# Shaping a minibinder against a bacterial heme-binding protein

The starting design is a 75-residue helical minibinder, modelled against a largely helical face of its target, a heme-binding protein from Paenibacillus montanisoli. Every structure and binding effect described here is computed, not measured.

Target sequence: MSLTLAKHLLAASVHKAVLMGLRCDIAIADEGGNMVAFYRMDQARAGDIEVSQNKAWSSVALKMPTSVIAQMAQPGGDAYGINTTNNGRVVILGGGIPLRSRNKVIGGVGVSGGTSAQDAEVADAAVQAFHYLASHAT

Starting binder: MTLKEAFDKWSEAYKYDPDGFEKATKDFREVLKSNGVKEDLNSKDLNIFFAQLAQAADKNDFEKAKELVEKLKKL

Predicted starting complex, target first:
């Protein structure tokens, strides 16, 4: 994950958030879960800053969307209580999605500012742009 | 506003003015409409367009930006 690529993905996700009328915090992480780029839309809530960053991190660390983690973390699920591990860093809310290249997680996107479903839609705009740019790289 | 002026303003905001970037994106959407891009175009295609526009902006490549707009008009 380069800063240049992260900024291209932010252009797609910011447009999606604008179209939806949302005020989001949007985070792009590398394959180690480290922050590469962060974009806070005007009037996005301060409480969503760390949540968006932890969604990006969680998707990389667990190699799955945070919506999938959330389903597994419901009472009676195999991952119930996972949000108490890693000093509470694992987010069990949709809006975090891993970026995969050739079946390898190379980064992640985290979005917070709407409902969990809306956050996932904004994150998915970055994922779709990532796959498009990767398949048309020349 | 012309497509060239819109590209230059969007590129400046994308590169150097994060506070203006949301507004520049909205303004470019309006320029797309006035250049014949359908209002009901799939949001996926538009999201991808802005990622490609960012690539064009990095290279100051207005000819690529024009090409991208023409592709949107055909969808």
């Amino acid at each position: 994950m380069s800063l240049t690529l992260a900024k291209h993905l932010l252009a797609a996700s910011v447009h999606k958030a604008v179209l939806m009328g949302l005020r989001c915090d949007i985070a792009i992480a590398d394959e180690g879960g480290n922050m590469v780029a962060f974009y806070r839309m005007d009037q996005a809530r301060a409480g969503d800053i760390e949540v968006s960053q932890n969604k990006a991190w969680s998707s990389v660390a667990l190699k799955m969307p945070t919506s999938v983690i959330a389903q597994m973390a419901q009472p009676g699920g195999d991952a119930y209580g996972i949000n108490t591990t890693n000093n509470g860093r694992v987010v069990i809310l949709g809006g975090g999605i891993p970026l995969r290249s050739r079946n390898k997680v190379i980064g992640g996107v985290g979005v917070s500012g709407g409902t969990s479903a809306q956050d996932a839609e904004v994150a998915d705009a970055a994922v779709q742009a990532f796959h498009y740019l990767a398949s048309h790289a020349t | 506003m012309t497509l060239k002026e819109a590209f230059d303003k969007w590129s400046e905001a994308y590169k150097y003015d994060p506070d203006g970037f949301e507004k520049a994106t909205k303004d470019f959407r309006e320029v797309l409409k006035s250049n014949g891009v359908k209002e009901d175009l799939n949001s996926k295609d538009l999201n991808i367009f802005f990622a490609q526009l960012a690539q064009a902006a990095d290279k100051n490549d207005f000819e690529k930006a024009k090409e991208l707009v023409e592709k949107l008009k055909k969808l």

The binder's first helix touches target Lys7 and Ala11. Its second runs past target His15 and Val18 toward Tyr39 and Asp42, and its third spans target His8, His15 and Tyr132. Each mutant is built on the current lead, the best design so far, and compared with it.

## E22V

Problem: E22V: keep or toss?

Solution: Keep; predicted binding improves. Binder Glu22, in helix 2, packs against target Val18 and Met41, forms a salt bridge with Arg23 and hydrogen-bonds to the backbone of Asp42, but lies near that residue's negative charge. Valine retains only the Met41 contact. Relief from repulsion may outweigh the lost bonds. This mutant becomes the current lead.

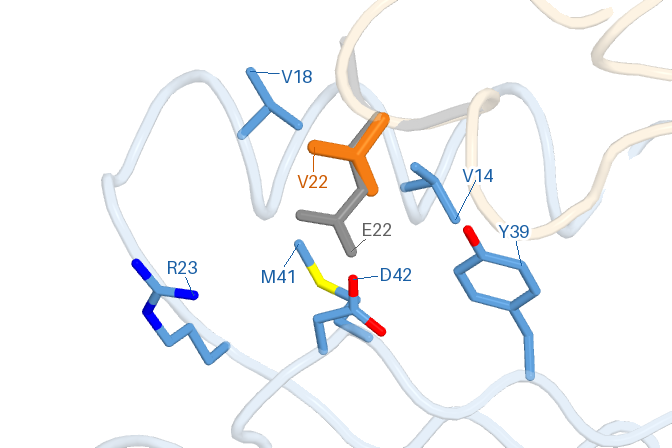
E22V near target Arg23, Met41 and Asp42, with the old side chain gray, the new one orange and target residues blue. Only one of the repeated predictions is pictured each time, with dashes for its possible hydrogen bonds; the text counts only contacts that most of the models share.

## A54L and D58Y

Problem: Would A54L with D58Y change predicted binding?

Solution: Yes, it becomes far weaker. In helix 3, binder Ala54 rests against target His8 and Asp58 hydrogen-bonds to it. The mutant has no reliable pose. Crowding or the missing bond could be responsible.

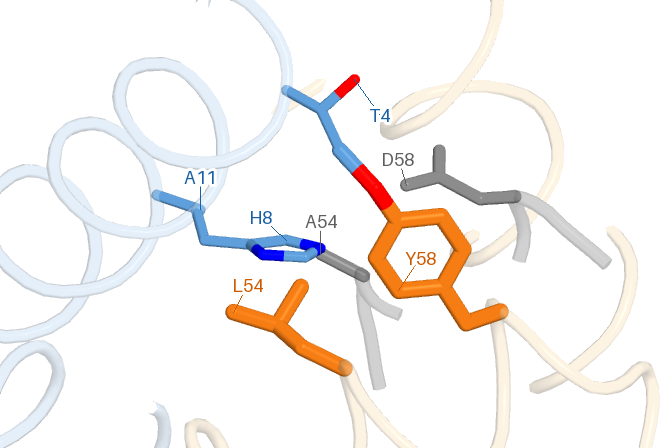
A54L and D58Y near target Thr4, His8 and Ala11.

## T25W

Problem: True or false: with T25W, the binder is predicted to bind less well.

Solution: True, much less well. Binder Thr25, in helix 2, touches target His15. Tryptophan also reaches Ala11, Val14 and Val18 and bonds to the Ala11 backbone. However, binder Pro18 loses its backbone hydrogen bond to target Tyr39, and binder Val22 trades target Met41 for Arg23. The bulky ring probably displaces the helix.

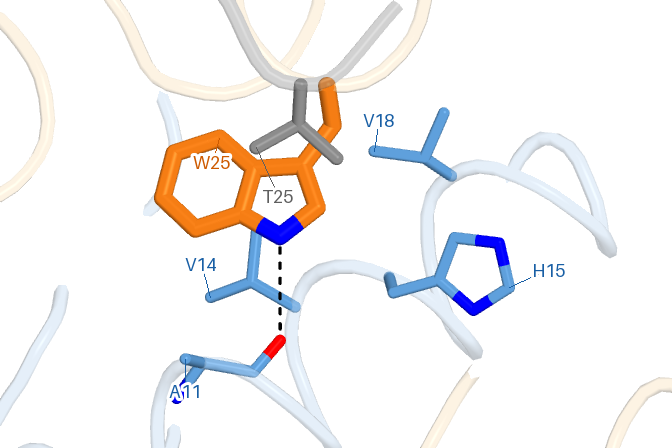
T25W beside target Ala11, Val14, His15 and Val18.

## K44Q

Problem: Would K44Q be a step backward?

Solution: No, predicted binding stands still. Binder Lys44, in helix 3, lies against target Gln128. Glutamine keeps that contact and adds a hydrogen bond, perhaps worth little where water competes. Lysine stays.

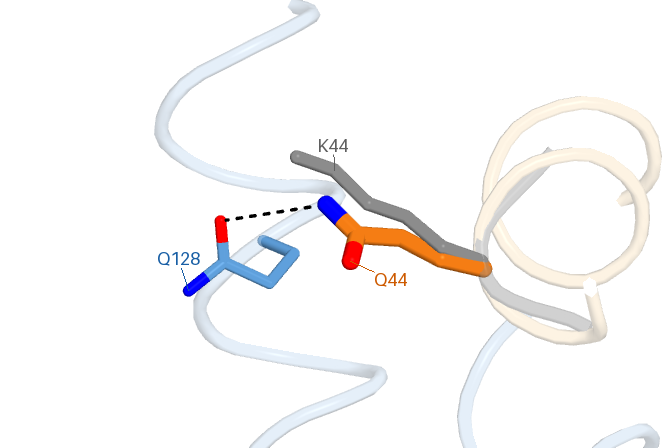
K44Q beside target Gln128.

## Y14Q

Problem: Does Y14Q improve binding, or is it a liability?

Solution: It is a large predicted liability. Binder Tyr14, in helix 1, packs against target Lys7, whereas glutamine only grazes Lys7, His8 and Tyr39. Binder Pro18 also loses its bond to target Tyr39. A broad ring may steady this end of the interface.

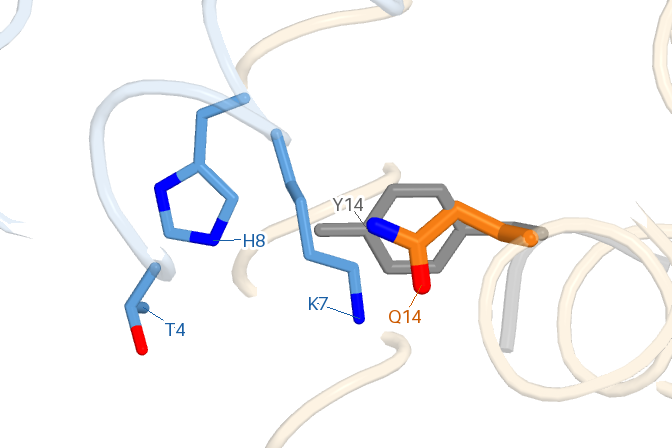
Y14Q near target Thr4, Lys7 and His8.

## A51L

Problem: Is the A51L mutant predicted to improve on the current lead?

Solution: No, it is a long step backward. Binder Ala51, in helix 3, lightly brushes target His8, Ala11, Ala12, Ala129 and Leu133. Leucine leaves no trustworthy pose, suggesting that this apparent gap has little spare room.

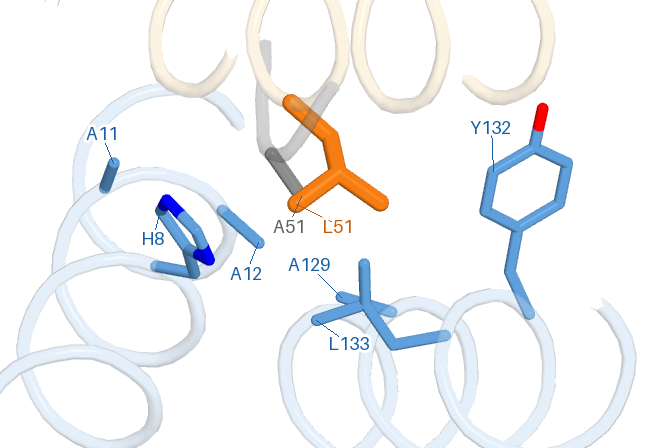
A51L among target His8, Ala11, Ala12, Ala129 and Leu133.

## V22E and F50Y

Problem: V22E with F50Y: keep or toss?

Solution: Toss; predicted binding worsens sharply. Binder Glu22 regains its salt bridge to target Arg23, along with its uneasy closeness to Asp42. In helix 3, binder Tyr50 meets target His15 as phenylalanine does, but binder Arg29 loses that contact. The earlier E22V result implicates glutamate, though the added hydroxyl may also cost something.

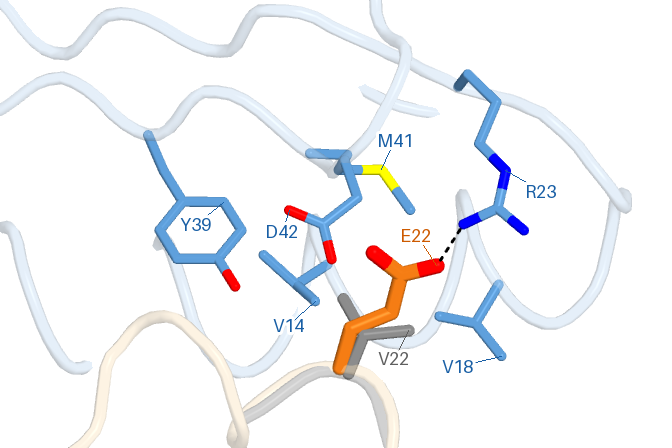
V22E near target Arg23, Met41 and Asp42.

## Q52F

Problem: Would Q52F leave the binder holding the target any differently?

Solution: No, essentially no differently in the prediction. Binder Gln52, in helix 3, touches target Tyr132, and phenylalanine extends this to Leu133 and His136. The contacts do not explain why the extra packing earns nothing. Glutamine stays.

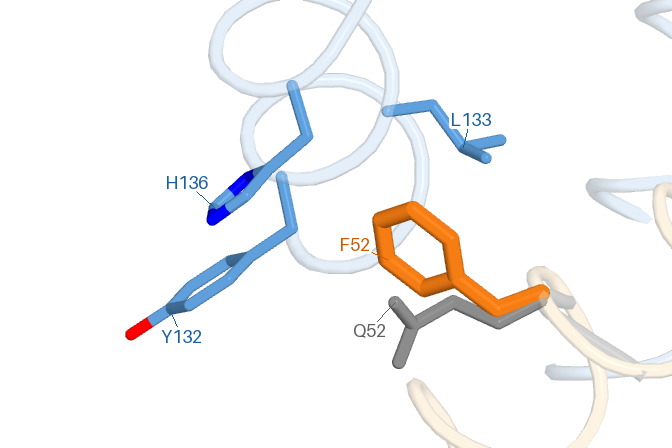
Q52F beside target Tyr132, Leu133 and His136.

## K15Y and A51Q

Problem: True or false: K15Y with A51Q weakens predicted binding.

Solution: True, severely. Binder Lys15, in helix 1, has no lasting target contact, while Ala51 faces the target closely. No dependable pose emerges. Given A51L, crowding at binder position 51 is the likelier cause, though neither replacement is tested alone.

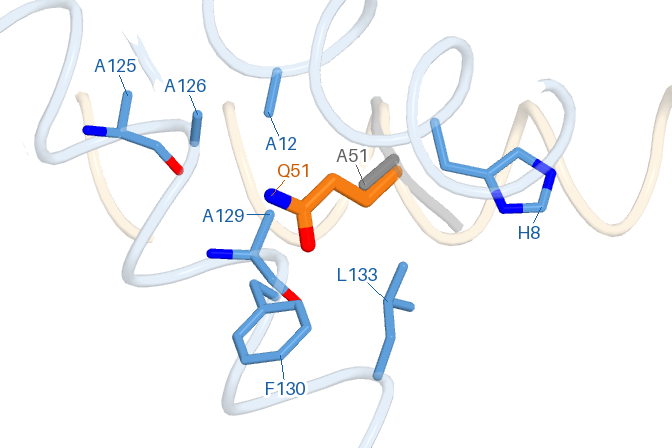
A51Q laid onto the earlier design's pose, near target His8, Ala12, Ala129 and Leu133.

## N47R

Problem: Would N47R set this binder back?

Solution: Yes, predicted binding worsens greatly. Binder Asn47, in helix 3, hydrogen-bonds to target His15 and nestles against Lys16 and Ala125. With arginine, the pose is uncertain. Its length, and its positive charge near target Lys16, may suit this spot poorly.

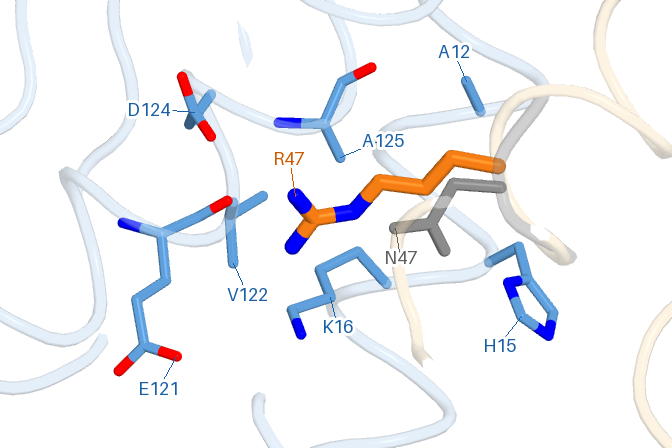
N47R laid onto the earlier design's pose, near target His15, Lys16 and Ala125.

## L46G and N47L

Problem: Does L46G with N47L help, or is it a liability?

Solution: The pair is a major predicted liability. Glycine nearly erases binder Leu46's packing on target His15 and may loosen helix 3. Binder Leu47 still touches target Lys16 and Ala125 but cannot make asparagine's hydrogen bond to His15. Either loss could matter.

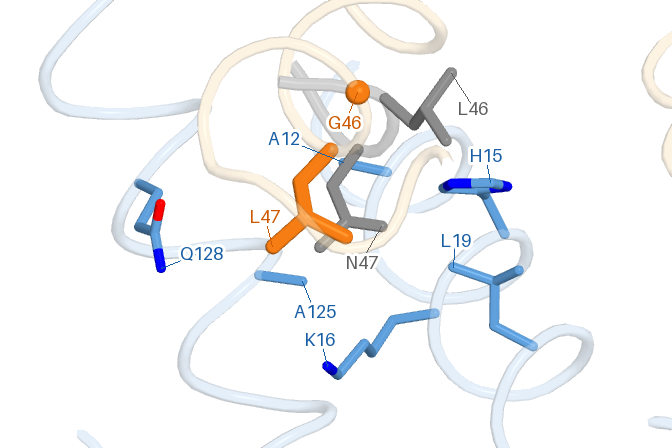
L46G and N47L near target His15, Lys16 and Ala125.

## R29K and Q52F

Problem: Is the mutant with R29K and Q52F predicted to be an improvement?

Solution: No, it falls far behind. Binder Arg29, in helix 2, packs against target His15, and binder Gln52 against target Tyr132. The mutant finds no convincing pose. Since Q52F alone is neutral, suspicion falls on the lysine or the combination.

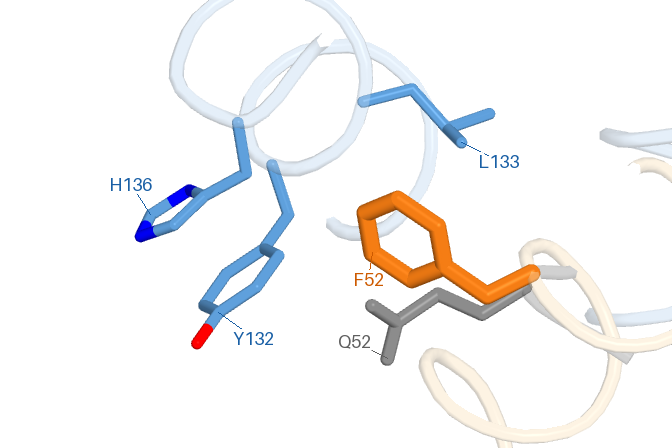
Q52F beside target Tyr132, Leu133 and His136.

## R29Q and E39V

Problem: R29Q with E39V: keep or toss?

Solution: Keep; predicted binding improves. Where arginine only packs against target His15, binder Gln29 also hydrogen-bonds to its side chain and backbone and touches Leu19. In the binder's loop, Glu39 has no steady target contact, but Val39 meets target Leu19.

Nearby, binder Leu41 gains packing on target Leu19 and Met20 and a backbone hydrogen bond to Lys16, which binder Ser43 and Asn47 release. The loop appears to settle onto a hydrophobic patch, though neither replacement can take sole credit. Both join Val22 in the current lead.

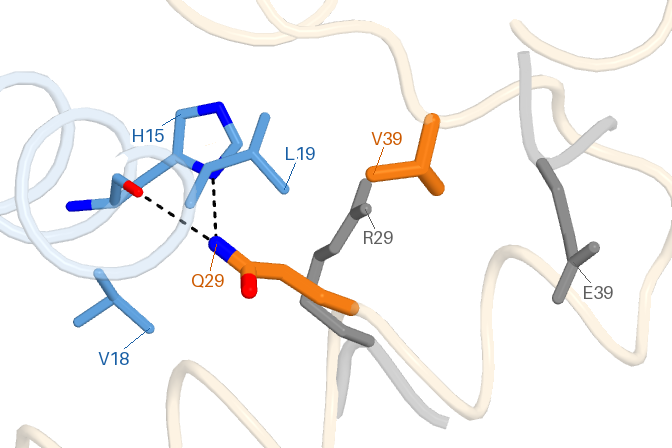
R29Q and E39V near target His15, Val18 and Leu19.

## F21V and L46E

Problem: Would F21V with L46E alter predicted binding?

Solution: Yes, it becomes much weaker. Binder Phe21, in helix 2, spans target Ala11, Val14 and Tyr39, but valine reaches only Tyr39. Binder Glu46 still touches target His15, bringing charge where leucine is nonpolar. Hydrogen bonds from binder Pro18 to target Tyr39 and binder Asn47 to target His15 vanish. Both replacements may contribute.

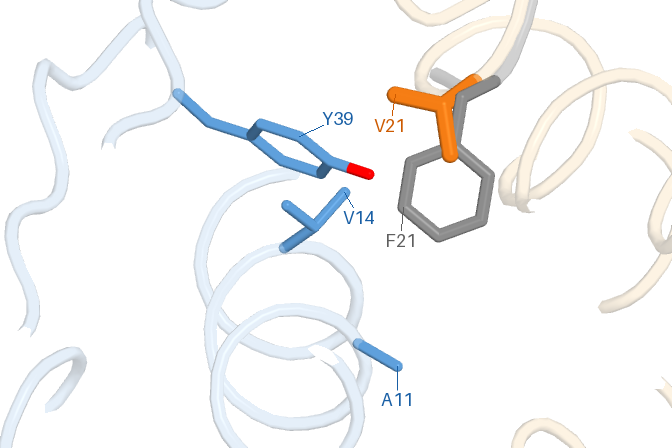
F21V near target Ala11, Val14 and Tyr39.

## I48V

Problem: True or false: I48V weakens predicted binding.

Solution: False; it is about as good. Binder Ile48, in helix 3, packs against target Tyr132, and so does valine. The extra carbon seems dispensable, but with no gain, isoleucine stays.

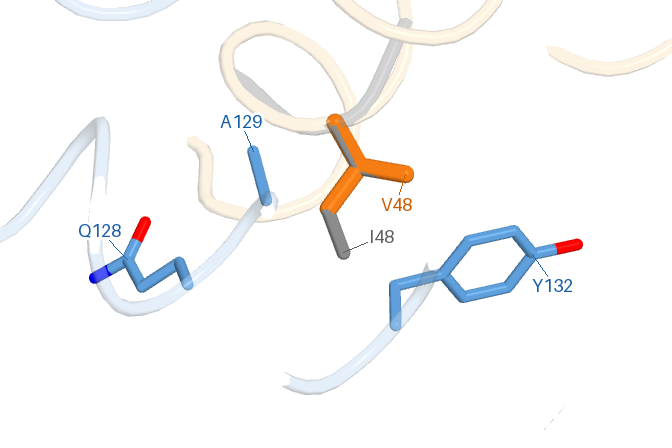
I48V near target Gln128, Ala129 and Tyr132.

## Y14F

Problem: Would Y14F be a step backward?

Solution: No, the prediction holds steady. Binder Phe14 packs against target Lys7 just as tyrosine does. Set beside Y14Q, this suggests that the ring matters and the hydroxyl does not. Tyrosine stays.

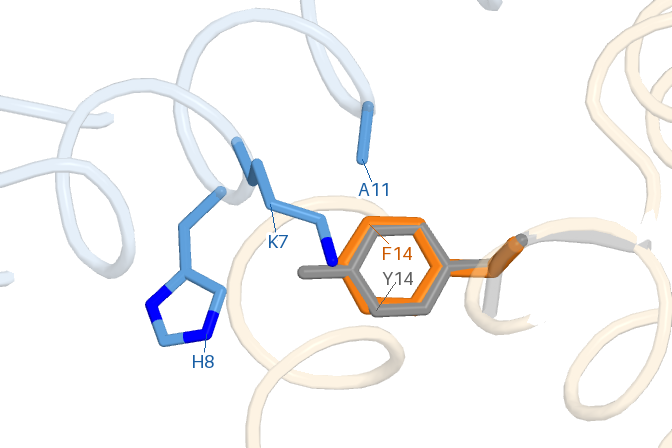
Y14F near target Lys7, His8 and Ala11.

## F21M and N47L

Problem: Does F21M with N47L improve binding, or is it a liability?

Solution: It is a serious predicted liability. Binder Met21 keeps target Tyr39 but loses Ala11 and Val14. Binder Leu47 packs against target His15, Lys16 and Ala125, giving up asparagine's hydrogen bonds to His15 and Gln128. The binder's loop also loses part of its hold. The blame cannot be divided.

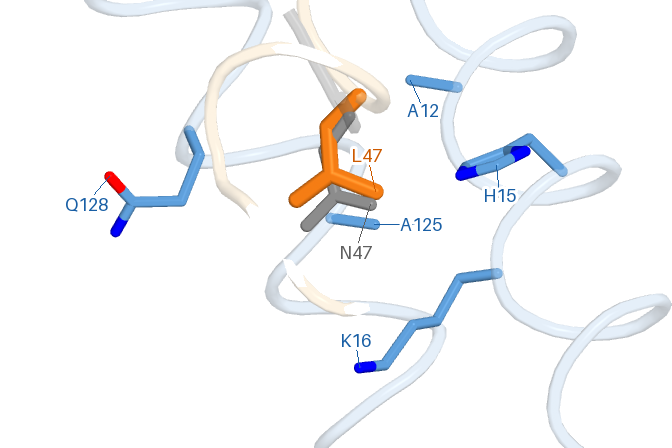
N47L near target His15, Lys16, Ala125 and Gln128.

## Q55M

Problem: Is the Q55M mutant predicted to surpass the current lead?

Solution: No, they are roughly equal. Binder Gln55, in helix 3, touches target His8, and methionine adds Leu133. This spot seems to accept either a polar or a nonpolar flexible chain. Glutamine stays.

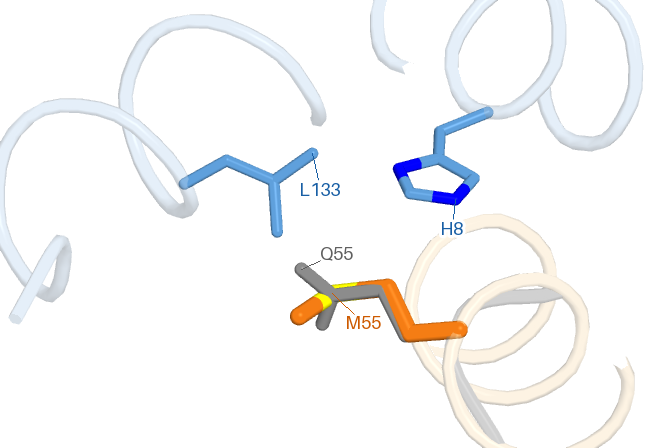
Q55M beside target His8 and Leu133.

## A51W and D58L

Problem: A51W with D58L: keep or toss?

Solution: Toss; predicted binding drops steeply. Binder Ala51 now packs against target His8, to which binder Asp58 hydrogen-bonds. The mutant has no credible pose. Tryptophan probably overfills the space, and leucine cannot supply the bond.

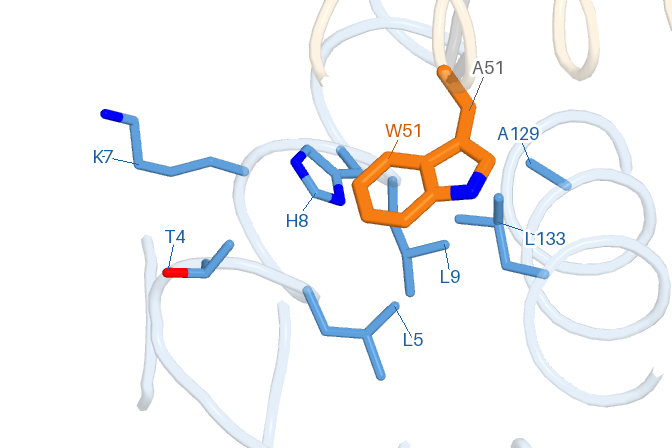
A51W laid onto the earlier design's pose, near target His8, Ala129 and Leu133.

## What the target wants

The best design carries E22V, R29Q and E39V. Its modelled interface is confident, and it is predicted to bind far better than the start.

Final binder: MTLKEAFDKWSEAYKYDPDGFVKATKDFQEVLKSNGVKVDLNSKDLNIFFAQLAQAADKNDFEKAKELVEKLKKL

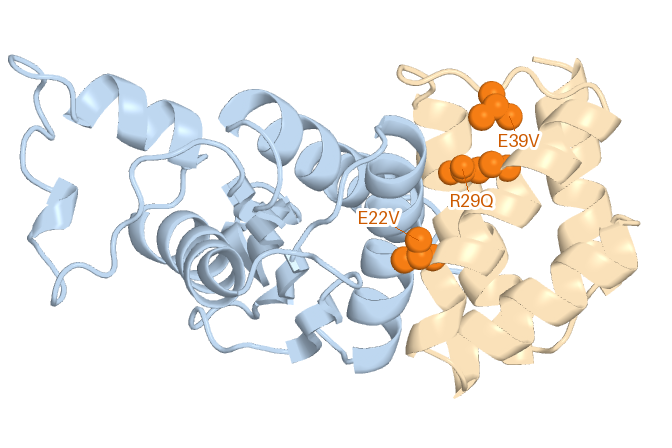
The final complex, with the target pale blue, the binder pale orange and side chains that differ from the start as orange spheres.

The predictions favor surrounding target His15 with hydrogen bonds from binder Gln29 and Asn47 and packing from Thr25, Leu46 and Phe50. They favor an aromatic ring at binder position 14 against target Lys7, and valine over glutamate at binder position 22 near target Asp42. Binder Val39 and Leu41 cover target Leu19 with nonpolar side chains. Binder Phe21 and Asp58 also look worth preserving, although they are only replaced in double mutants.

The predictions disfavor bulk at binder positions 25 and 51, possibly also 54, and arginine at 47. Binder positions 44, 48, 52 and 55 tolerate the single replacements tried, without benefit. Extra contacts alone do not ensure better predicted binding; what seems to count is adding them without disturbing the fit around target His8, His15 and Tyr39.